# Nanobody variants against the bacterial protein LsrG

The starting design was a 125-residue nanobody (VHH) directed at LsrG, a bacterial protein that degrades the signal molecule autoinducer 2.

Starting design: QVQLQESGGGTVQPGGSLKLSCSAAPEIIYAALIMGWFRQAPGQEREFVAGIRWASGITYYADSVKGRFTISRDNAMNAVYLQMNSVKAEDTAVYYCAASSRNRDDYSPEDFSYWGQGTQVTVSS

Target: MYVVTVVFQVKPANAADFRASVLAQAQNSLQREPACKRFDVCFDPQSPERVFLYELYDDRAAFDAHTQTEHFAQFSAAVEGWVEDKTLSFWHLD

Structure prediction before any mutation:
Amino acid sequence: MYVVTVVFQVKPANAADFRASVLAQAQNSLQREPACKRFDVCFDPQSPERVFLYELYDDRAAFDAHTQTEHFAQFSAAVEGWVEDKTLSFWHLD
Amino acid sequence: QVQLQESGGGTVQPGGSLKLSCSAAPEIIYAALIMGWFRQAPGQEREFVAGIRWASGITYYADSVKGRFTISRDNAMNAVYLQMNSVKAEDTAVYYCAASSRNRDDYSPEDFSYWGQGTQVTVSS
Repeated sequence: MYVVTVVFQVKPANAADFRASVLAQAQNSLQREPACKRFDVCFDPQSPERVFLYELYDDRAAFDAHTQTEHFAQFSAAVEGWVEDKTLSFWHLD
Repeated sequence: QVQLQESGGGTVQPGGSLKLSCSAAPEIIYAALIMGWFRQAPGQEREFVAGIRWASGITYYADSVKGRFTISRDNAMNAVYLQMNSVKAEDTAVYYCAASSRNRDDYSPEDFSYWGQGTQVTVSS
């Protein structure tokens, strides 16, 4: 299976709004993308502006399709001005 | 590990037009907050040409190209374009597609982590 991890660094003033938006995005992926098997949203207990995502897809093609969804585009546009930095890593789950 | 691939470079006459294309892997699109074009002439430092915020489509231009060049993107094709109009001899350079995961307004090359191989544009009569 294909794993994507994301670390967001958001502007402190927007951390609460980002939390609401990213939780909605996780729900949209789980409900609308049959090949999205897991979408965990983790919050740093000491830094509310730091958010970790663990995303699990059936394969690489499933991840490619996720990047083309309307709900991903809407989420990305909504949070763009709140994000300072974004770090991505890719993994295989055996 | 193909990340960014430029195409469309070539020779063009002064006052002519040329369109550059950059295709991005889905990982780059997922990572990127900003995509852009830089250029480098022989013996010079890499300089910013145009940038686009991927999600919103907001565009930025170097003063030297405003009104002549247009940056755009195609979400379905994972592509960024540079339409070069009214080209001048000073536009001769290698053009690089680049992407940044940082939300910065200064467009310094140091903030861009992903780079293409470059495509040559030559303006000559």

All structures and binding outcomes described here came from computation, and none was measured. Residues are numbered sequentially along each chain, without an antibody numbering scheme.

All three binder loops met the target. In CDR1, E27 formed a salt bridge with target R60, and Y30 lay among target V4, F63, T67, F72 and L88 while hydrogen bonding to E55 and H66. In CDR2, R53, A55 and S56 gathered around E80 on a target helix. In CDR3, S101 and N103 paired backbone to backbone with K86 and E84 of a target strand. Each variant was made from the running best and compared with it.

## E27Q

Binder E27, in CDR1, paired with target R60 and rested against F90. Replacing it with glutamine made predicted binding stronger, and this variant became the running best.

Q27 kept the F90 contact and hydrogen bonded to both R60 and target Y2. An amide can donate as well as accept hydrogen bonds, so the extra partner may have made up for the lost salt bridge.

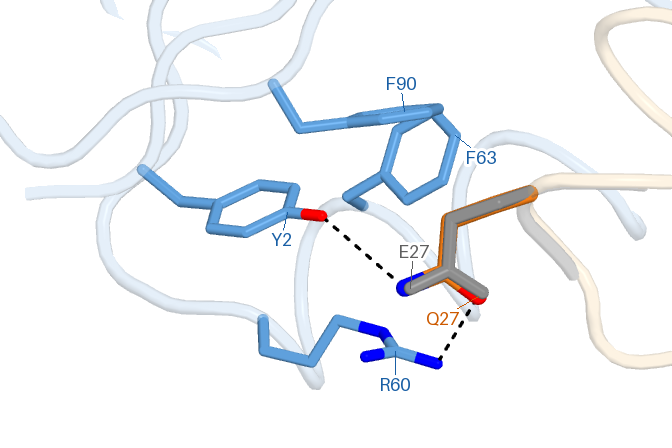
E27Q near target Y2, R60, F63 and F90, with the old side chain in gray, the new one in orange and target residues in blue. Each close-up shows one of several predicted models, with close polar atoms joined by dashes; the discussion ignores those that don't recur across predictions.

## R53G and N103I

Binder R53, in CDR2, lay against target E80. N103, in CDR3, hydrogen bonded to the backbone of target V83, and both touched and backbone-paired with E84. Adding R53G and N103I was expected to make binding much weaker, and the pair was dropped.

G53 hardly reached E80, although the backbone of binder W54 gained a hydrogen bond to it. I103 kept only the backbone pairing. This variant alone could not apportion the loss between the replacements.

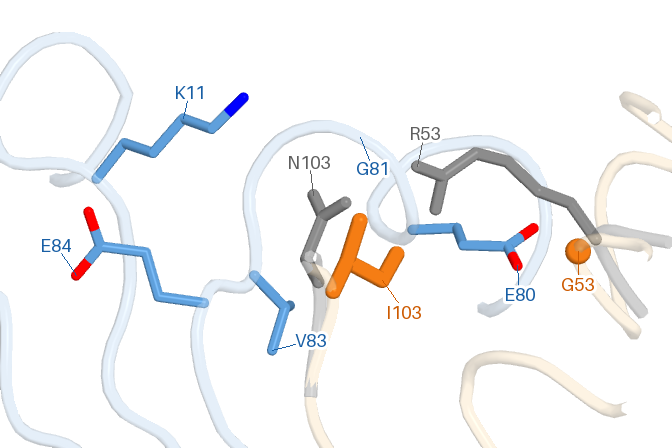
R53G and N103I, with target K11, E80, G81, V83 and E84.

## P26V and N103I

Binder P26, in CDR1, rested on target D64, and N103 held V83 and E84. For predicted binding, P26V with N103I was very harmful, and neither was kept.

V26 spread across target F63, D64 and T67, while I103 lost the hydrogen bonds at its position and only grazed the target. Suspicion fell on N103I, common to both pairs, but it had not yet been isolated.

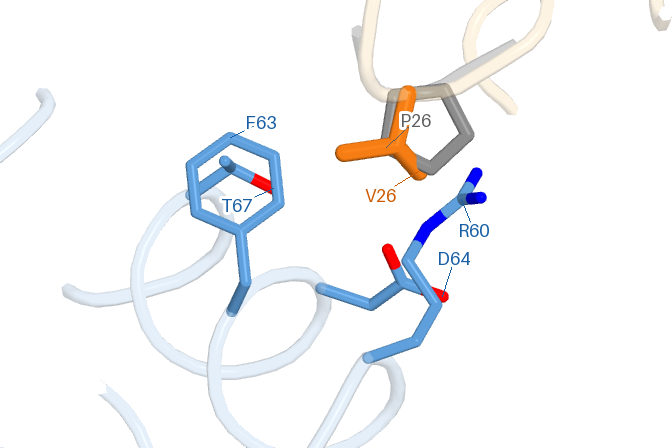
P26V beside target R60, F63, D64 and T67.

## N103I

Here binder N103, with its bonds to target V83 and E84, was replaced on its own. The computed effect on binding was unfavorable, and the running best stood.

I103 retained the backbone pairing with E84 but lost the packing there and the bond to V83. A hydrocarbon side chain cannot hydrogen bond, which probably accounted for the loss. The drop was smaller than in either pair.

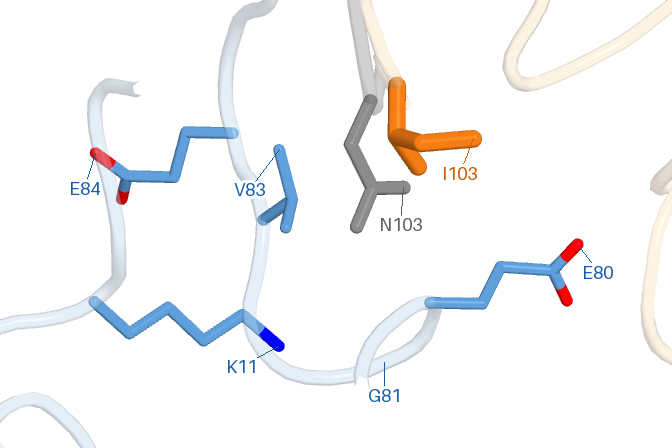
N103I near target K11, E80, G81, V83 and E84.

## L33K

Binder L33, in CDR1, sat against target V83 and K86. L33K sharply weakened predicted binding and was discarded.

The model found no reliable placement for this variant, so there were no contacts to read. Plausibly, a positive charge suited neither the nonpolar V83 nor the positive K86.

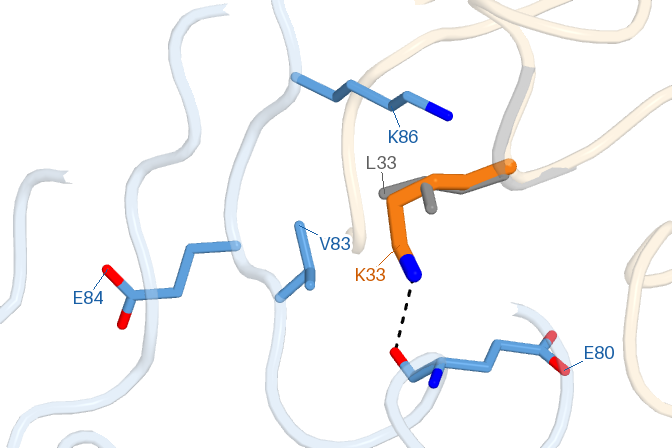
L33K with target E80, V83, E84 and K86.

## R53N

Binder R53 leaned on target E80. Shortening it to asparagine made modelled binding weaker, so arginine stayed.

N53 still lay against E80, and the contacts did not explain the difference.

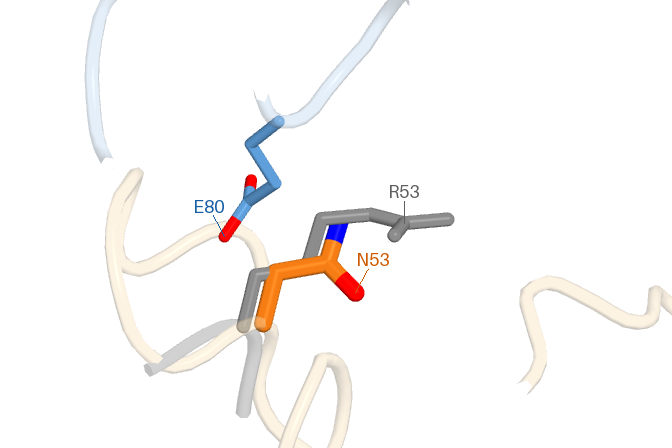
R53N next to target E80.

## N103S

Binder N103 reached the backbone of target V83 with its side chain and ran alongside E84. Putting serine there was expected to make binding weaker, and it was not adopted.

S103 preserved both the pairing and the packing with E84, losing only the bond to V83. Serine is polar but probably too short to bridge the gap that the amide spanned.

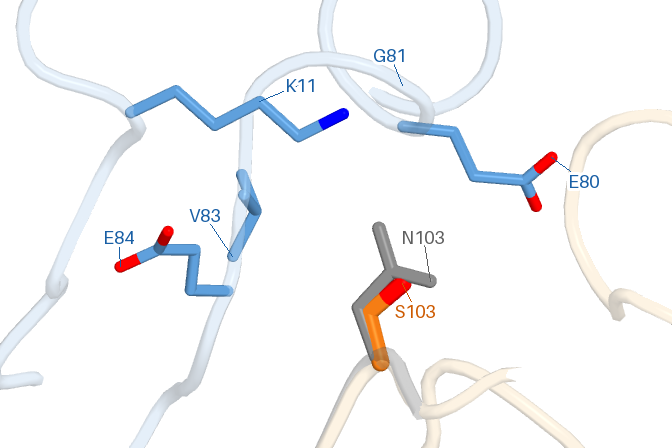
N103S near target K11, E80, G81, V83 and E84.

## P26V and R53G

Binder P26 touched target D64, and R53 touched E80. For predicted binding, replacing them with valine and glycine was beneficial, and both entered the running best.

Neither new residue did much directly: V26 brushed target R60, and G53 brushed E80. Elsewhere, binder W54 gained a backbone hydrogen bond to E80, and Y30 left target V4 to meet F90 and hydrogen bond with D64. Q27 lost its hold on R60 and F90. The gain probably came from the loops settling differently, though neither replacement could be credited separately.

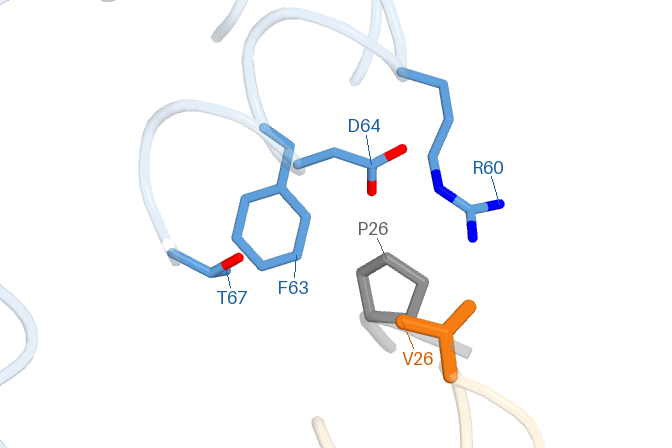
P26V with target R60, F63, D64 and T67.

## Q27D

Binder Q27 now had no lasting contact with the target. The computed effect of Q27D on binding was favorable, and it was carried forward.

D27 formed a salt bridge with target R60, and binder Y30 added a hydrogen bond to T67. The short acid apparently suited the shifted loop. Since glutamine had earlier beaten glutamate, charge alone did not account for this position; reach and loop placement probably mattered too.

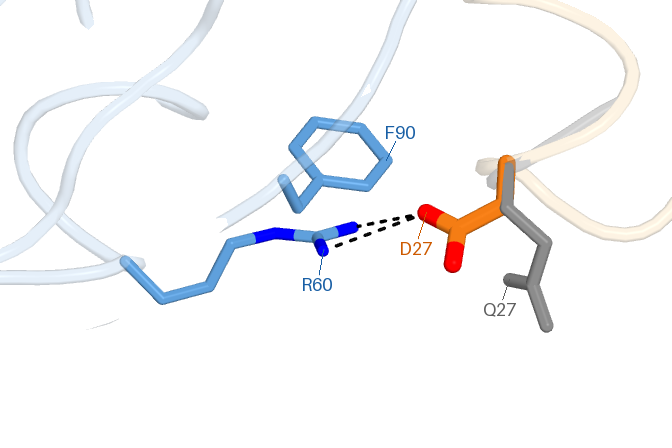
Q27D beside target R60 and F90.

## D27L and S101D

Binder D27 paired with target R60. S101, in CDR3, held the backbone of target K86 through both its own backbone and its hydroxyl. Together, D27L and S101D greatly weakened predicted binding, and both were rejected.

L27 settled on target F90 without the salt bridge, and D101 kept only the backbone pairing. Binder A32 lost its backbone bond to K86, while R104 gained a salt bridge with target D85. Either replacement could have been responsible, as each removed a polar contact.

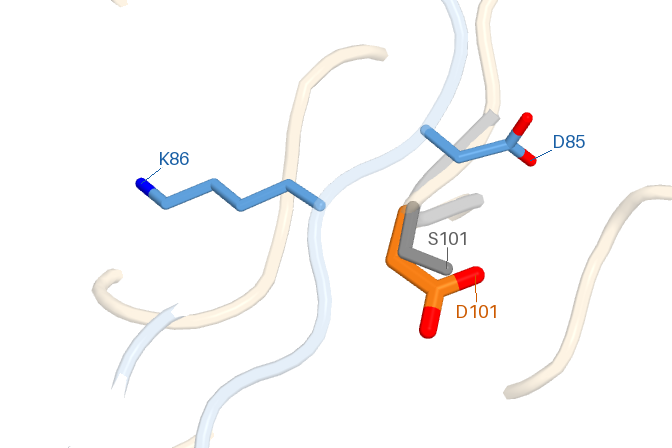
S101D near target D85 and K86.

## G53R

Binder G53 made only glancing contact with target E80. Restoring the original arginine made predicted binding much weaker, so glycine remained.

R53 and binder A55 both pressed against E80. Meanwhile Y30 gave up target D64, F90 and its hydrogen bond to T67, and met F72 and L88 instead. This single replacement showed that glycine mattered in this background. With asparagine also having fared poorly, a side chain here may have changed how the neighboring CDR1 sat.

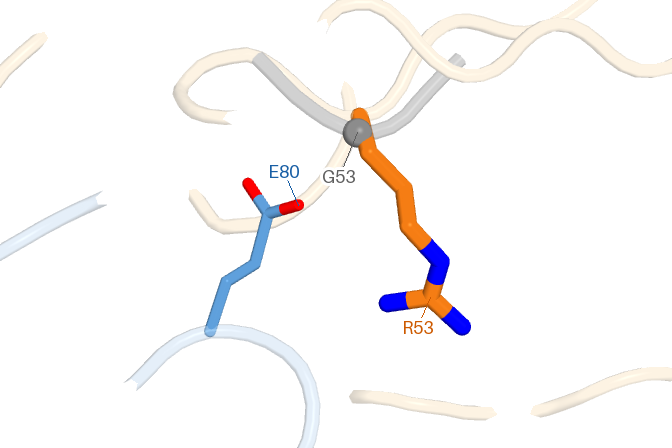
G53R next to target E80.

## S101T and N103D

Binder S101 gripped the backbone of target K86. N103 paired with E84, and its side chain now reached the backbone of E80. Adding S101T and N103D was expected to make binding far weaker, and the running best was unchanged.

Both positions kept their backbone pairing but lost their side-chain hydrogen bonds. The bonds from binder Y30 to target T67 and from A32 to K86 also went, though A55 gained contact with E80. Even these similar side chains seemed to fit the strand poorly, but their shares of the loss were unresolved.

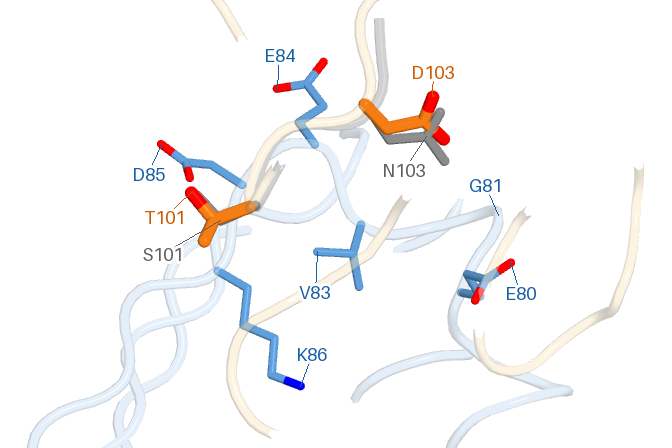
S101T and N103D along target E80, G81, V83, E84, D85 and K86.

## S56F

Binder S56, in CDR2, hydrogen bonded to target E80. For predicted binding, S56F was severely harmful, and it was set aside.

No dependable pose emerged. Phenylalanine has no hydroxyl to offer E80, and its ring may have been too bulky beside the helix.

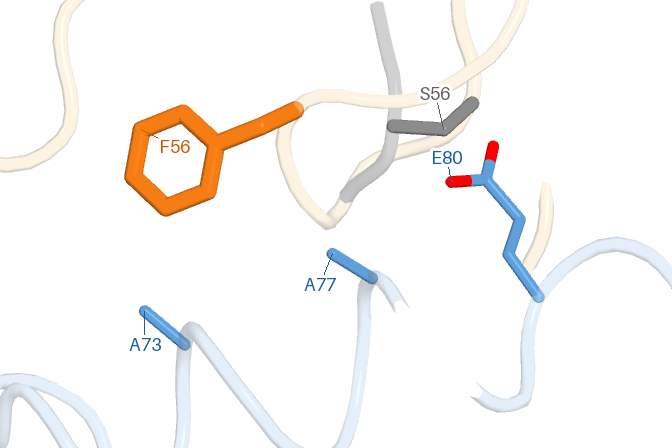
S56F with target A73, A77 and E80.

## Y30K

Binder Y30, in CDR1, nestled against target F63, T67 and F90, hydrogen bonded to D64 and T67, and held K86 through its backbone. The modelled effect of Y30K on binding was strongly unfavorable, and tyrosine was retained.

K30 formed a salt bridge with D64 and kept F63 and the backbone bond. However, it lost T67 and F90 and brought its charge close to the positive R60, while binder A32 let go of K86. The salt bridge probably could not offset the repulsion and the missing ring.

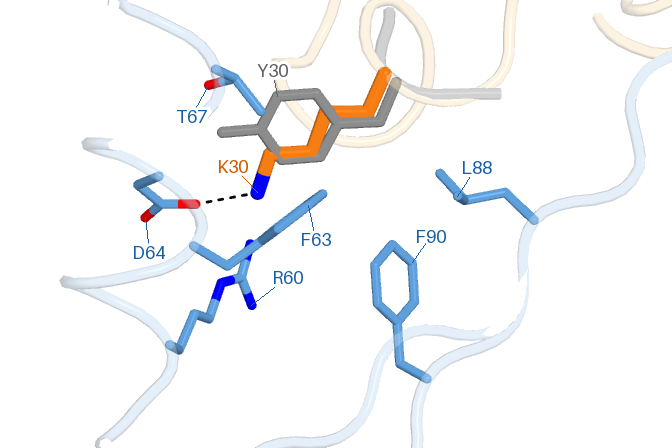
Y30K among target R60, F63, D64, T67, L88 and F90.

## G53R and S101R

Binder G53 skimmed target E80, and S101 hydrogen bonded to the backbone of K86. Arginine at both positions greatly weakened predicted binding, and the variant was not kept.

R101 paired with and lay against K86, formed a salt bridge with target D85 and hydrogen bonded to T87. R53 met E80, and binder Y30 again lost F90 and its bonds to D64 and T67, turning toward V4 and E55. G53R had caused a large loss by itself, so S101R could not be judged, beyond the fact that its new contacts did not rescue the variant.

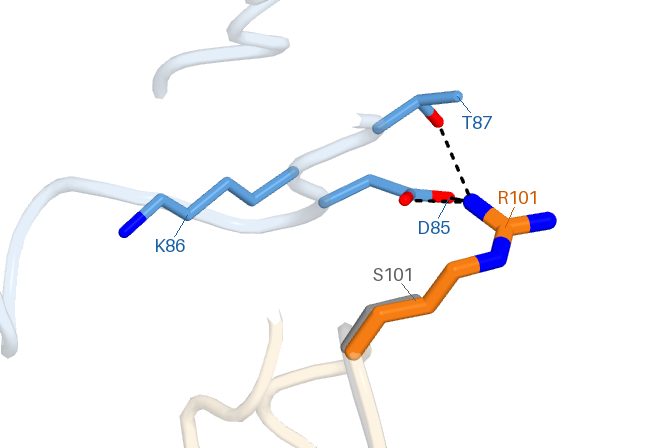
S101R near target D85, K86 and T87.

## S56P

Binder S56 offered its hydroxyl to target E80. Proline in its place made predicted binding much weaker and was rejected.

The model could not place this variant with confidence. Proline removes the hydroxyl and the backbone NH and restricts the loop's shape. Both replacements of S56 lacked the hydroxyl, which suggested that its bond to E80 mattered.

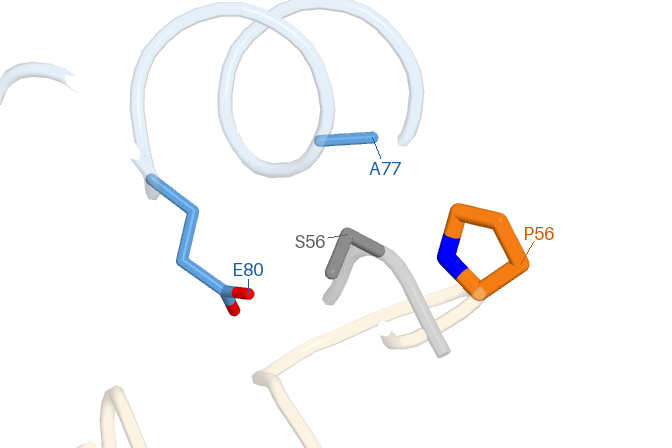
S56P laid onto the earlier design's pose, with target A77 and E80.

## L33D

Binder L33 rested on target V83 and K86. Introducing aspartate was expected to make binding much weaker, and leucine stayed.

D33 formed a salt bridge with K86 but lost V83. Binder S101 and R102 gained contacts with target D85, whereas the bonds from Y30 to T67 and from A32 to K86 disappeared. With both charges faring badly, this position probably needed nonpolar packing.

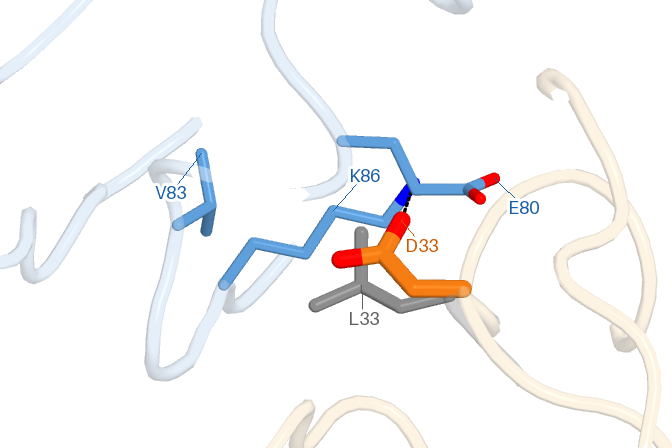
L33D with target E80, V83 and K86.

## N103D

Binder N103 hydrogen bonded to the backbone of target E80 and paired with E84. For predicted binding, N103D alone was harmful, and it was not carried forward.

D103 kept only the backbone pairing. Aspartate has nearly the shape of asparagine but cannot donate a hydrogen bond to a backbone carbonyl, and the acidic E80 and E84 may have repelled it. Isoleucine, serine and aspartate had all lost the side-chain bond, pointing to the amide as the useful feature.

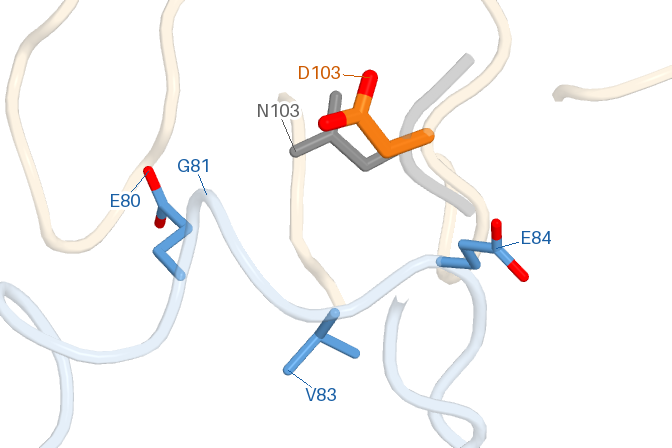
N103D near target E80, G81, V83 and E84.

## The best design

The best design was the Q27D variant, which differed from the start by P26V, E27D and R53G. Its predicted binding was far better than that of the starting design, and its interface was modelled with confidence.

Final sequence: QVQLQESGGGTVQPGGSLKLSCSAAVDIIYAALIMGWFRQAPGQEREFVAGIGWASGITYYADSVKGRFTISRDNAMNAVYLQMNSVKAEDTAVYYCAASSRNRDDYSPEDFSYWGQGTQVTVSS

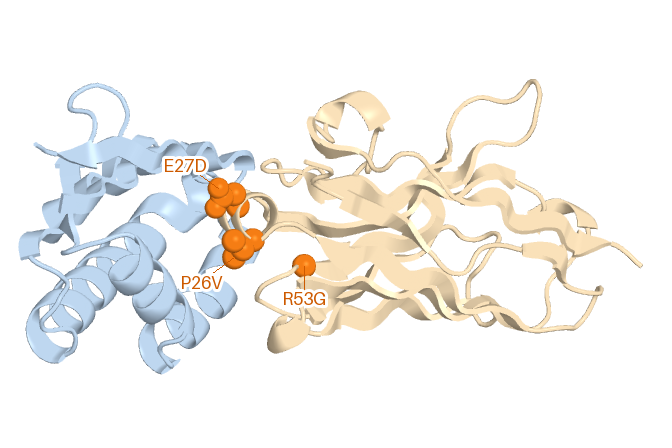
The whole final complex, with the target in pale blue, the binder in pale orange and side chains that differ from the start as orange spheres.

## What the predictions favored

In CDR1, the predictions favored tyrosine at binder position 30, with its ring against target F63 and F90 and hydrogen bonds to D64 and T67. They also favored nonpolar leucine at 33, on target V83 and K86. Once V26 and G53 were present, aspartate at 27 was a good partner for target R60. V26 itself was never tested alone.

In CDR2, target E80 was best served by the backbones of binder W54 and A55 and the small hydroxyl side chain of S56, with glycine at 53.

In CDR3, binder S101 and N103 paired with the target strand at K86 and E84, and their side chains added hydrogen bonds to the target backbone. Asparagine beat every alternative tried at 103. Serine at 101 was only ever replaced in pairs, so its case was less certain. Binder R102 and R104 completed this edge at target D85 and E84.

The predictions argued against lysine at 30, either charge at 33, phenylalanine or proline at 56, and a return to arginine at 53. A new salt bridge was no assurance of stronger predicted binding when it came at the cost of nonpolar packing or hydrogen bonds to the target backbone.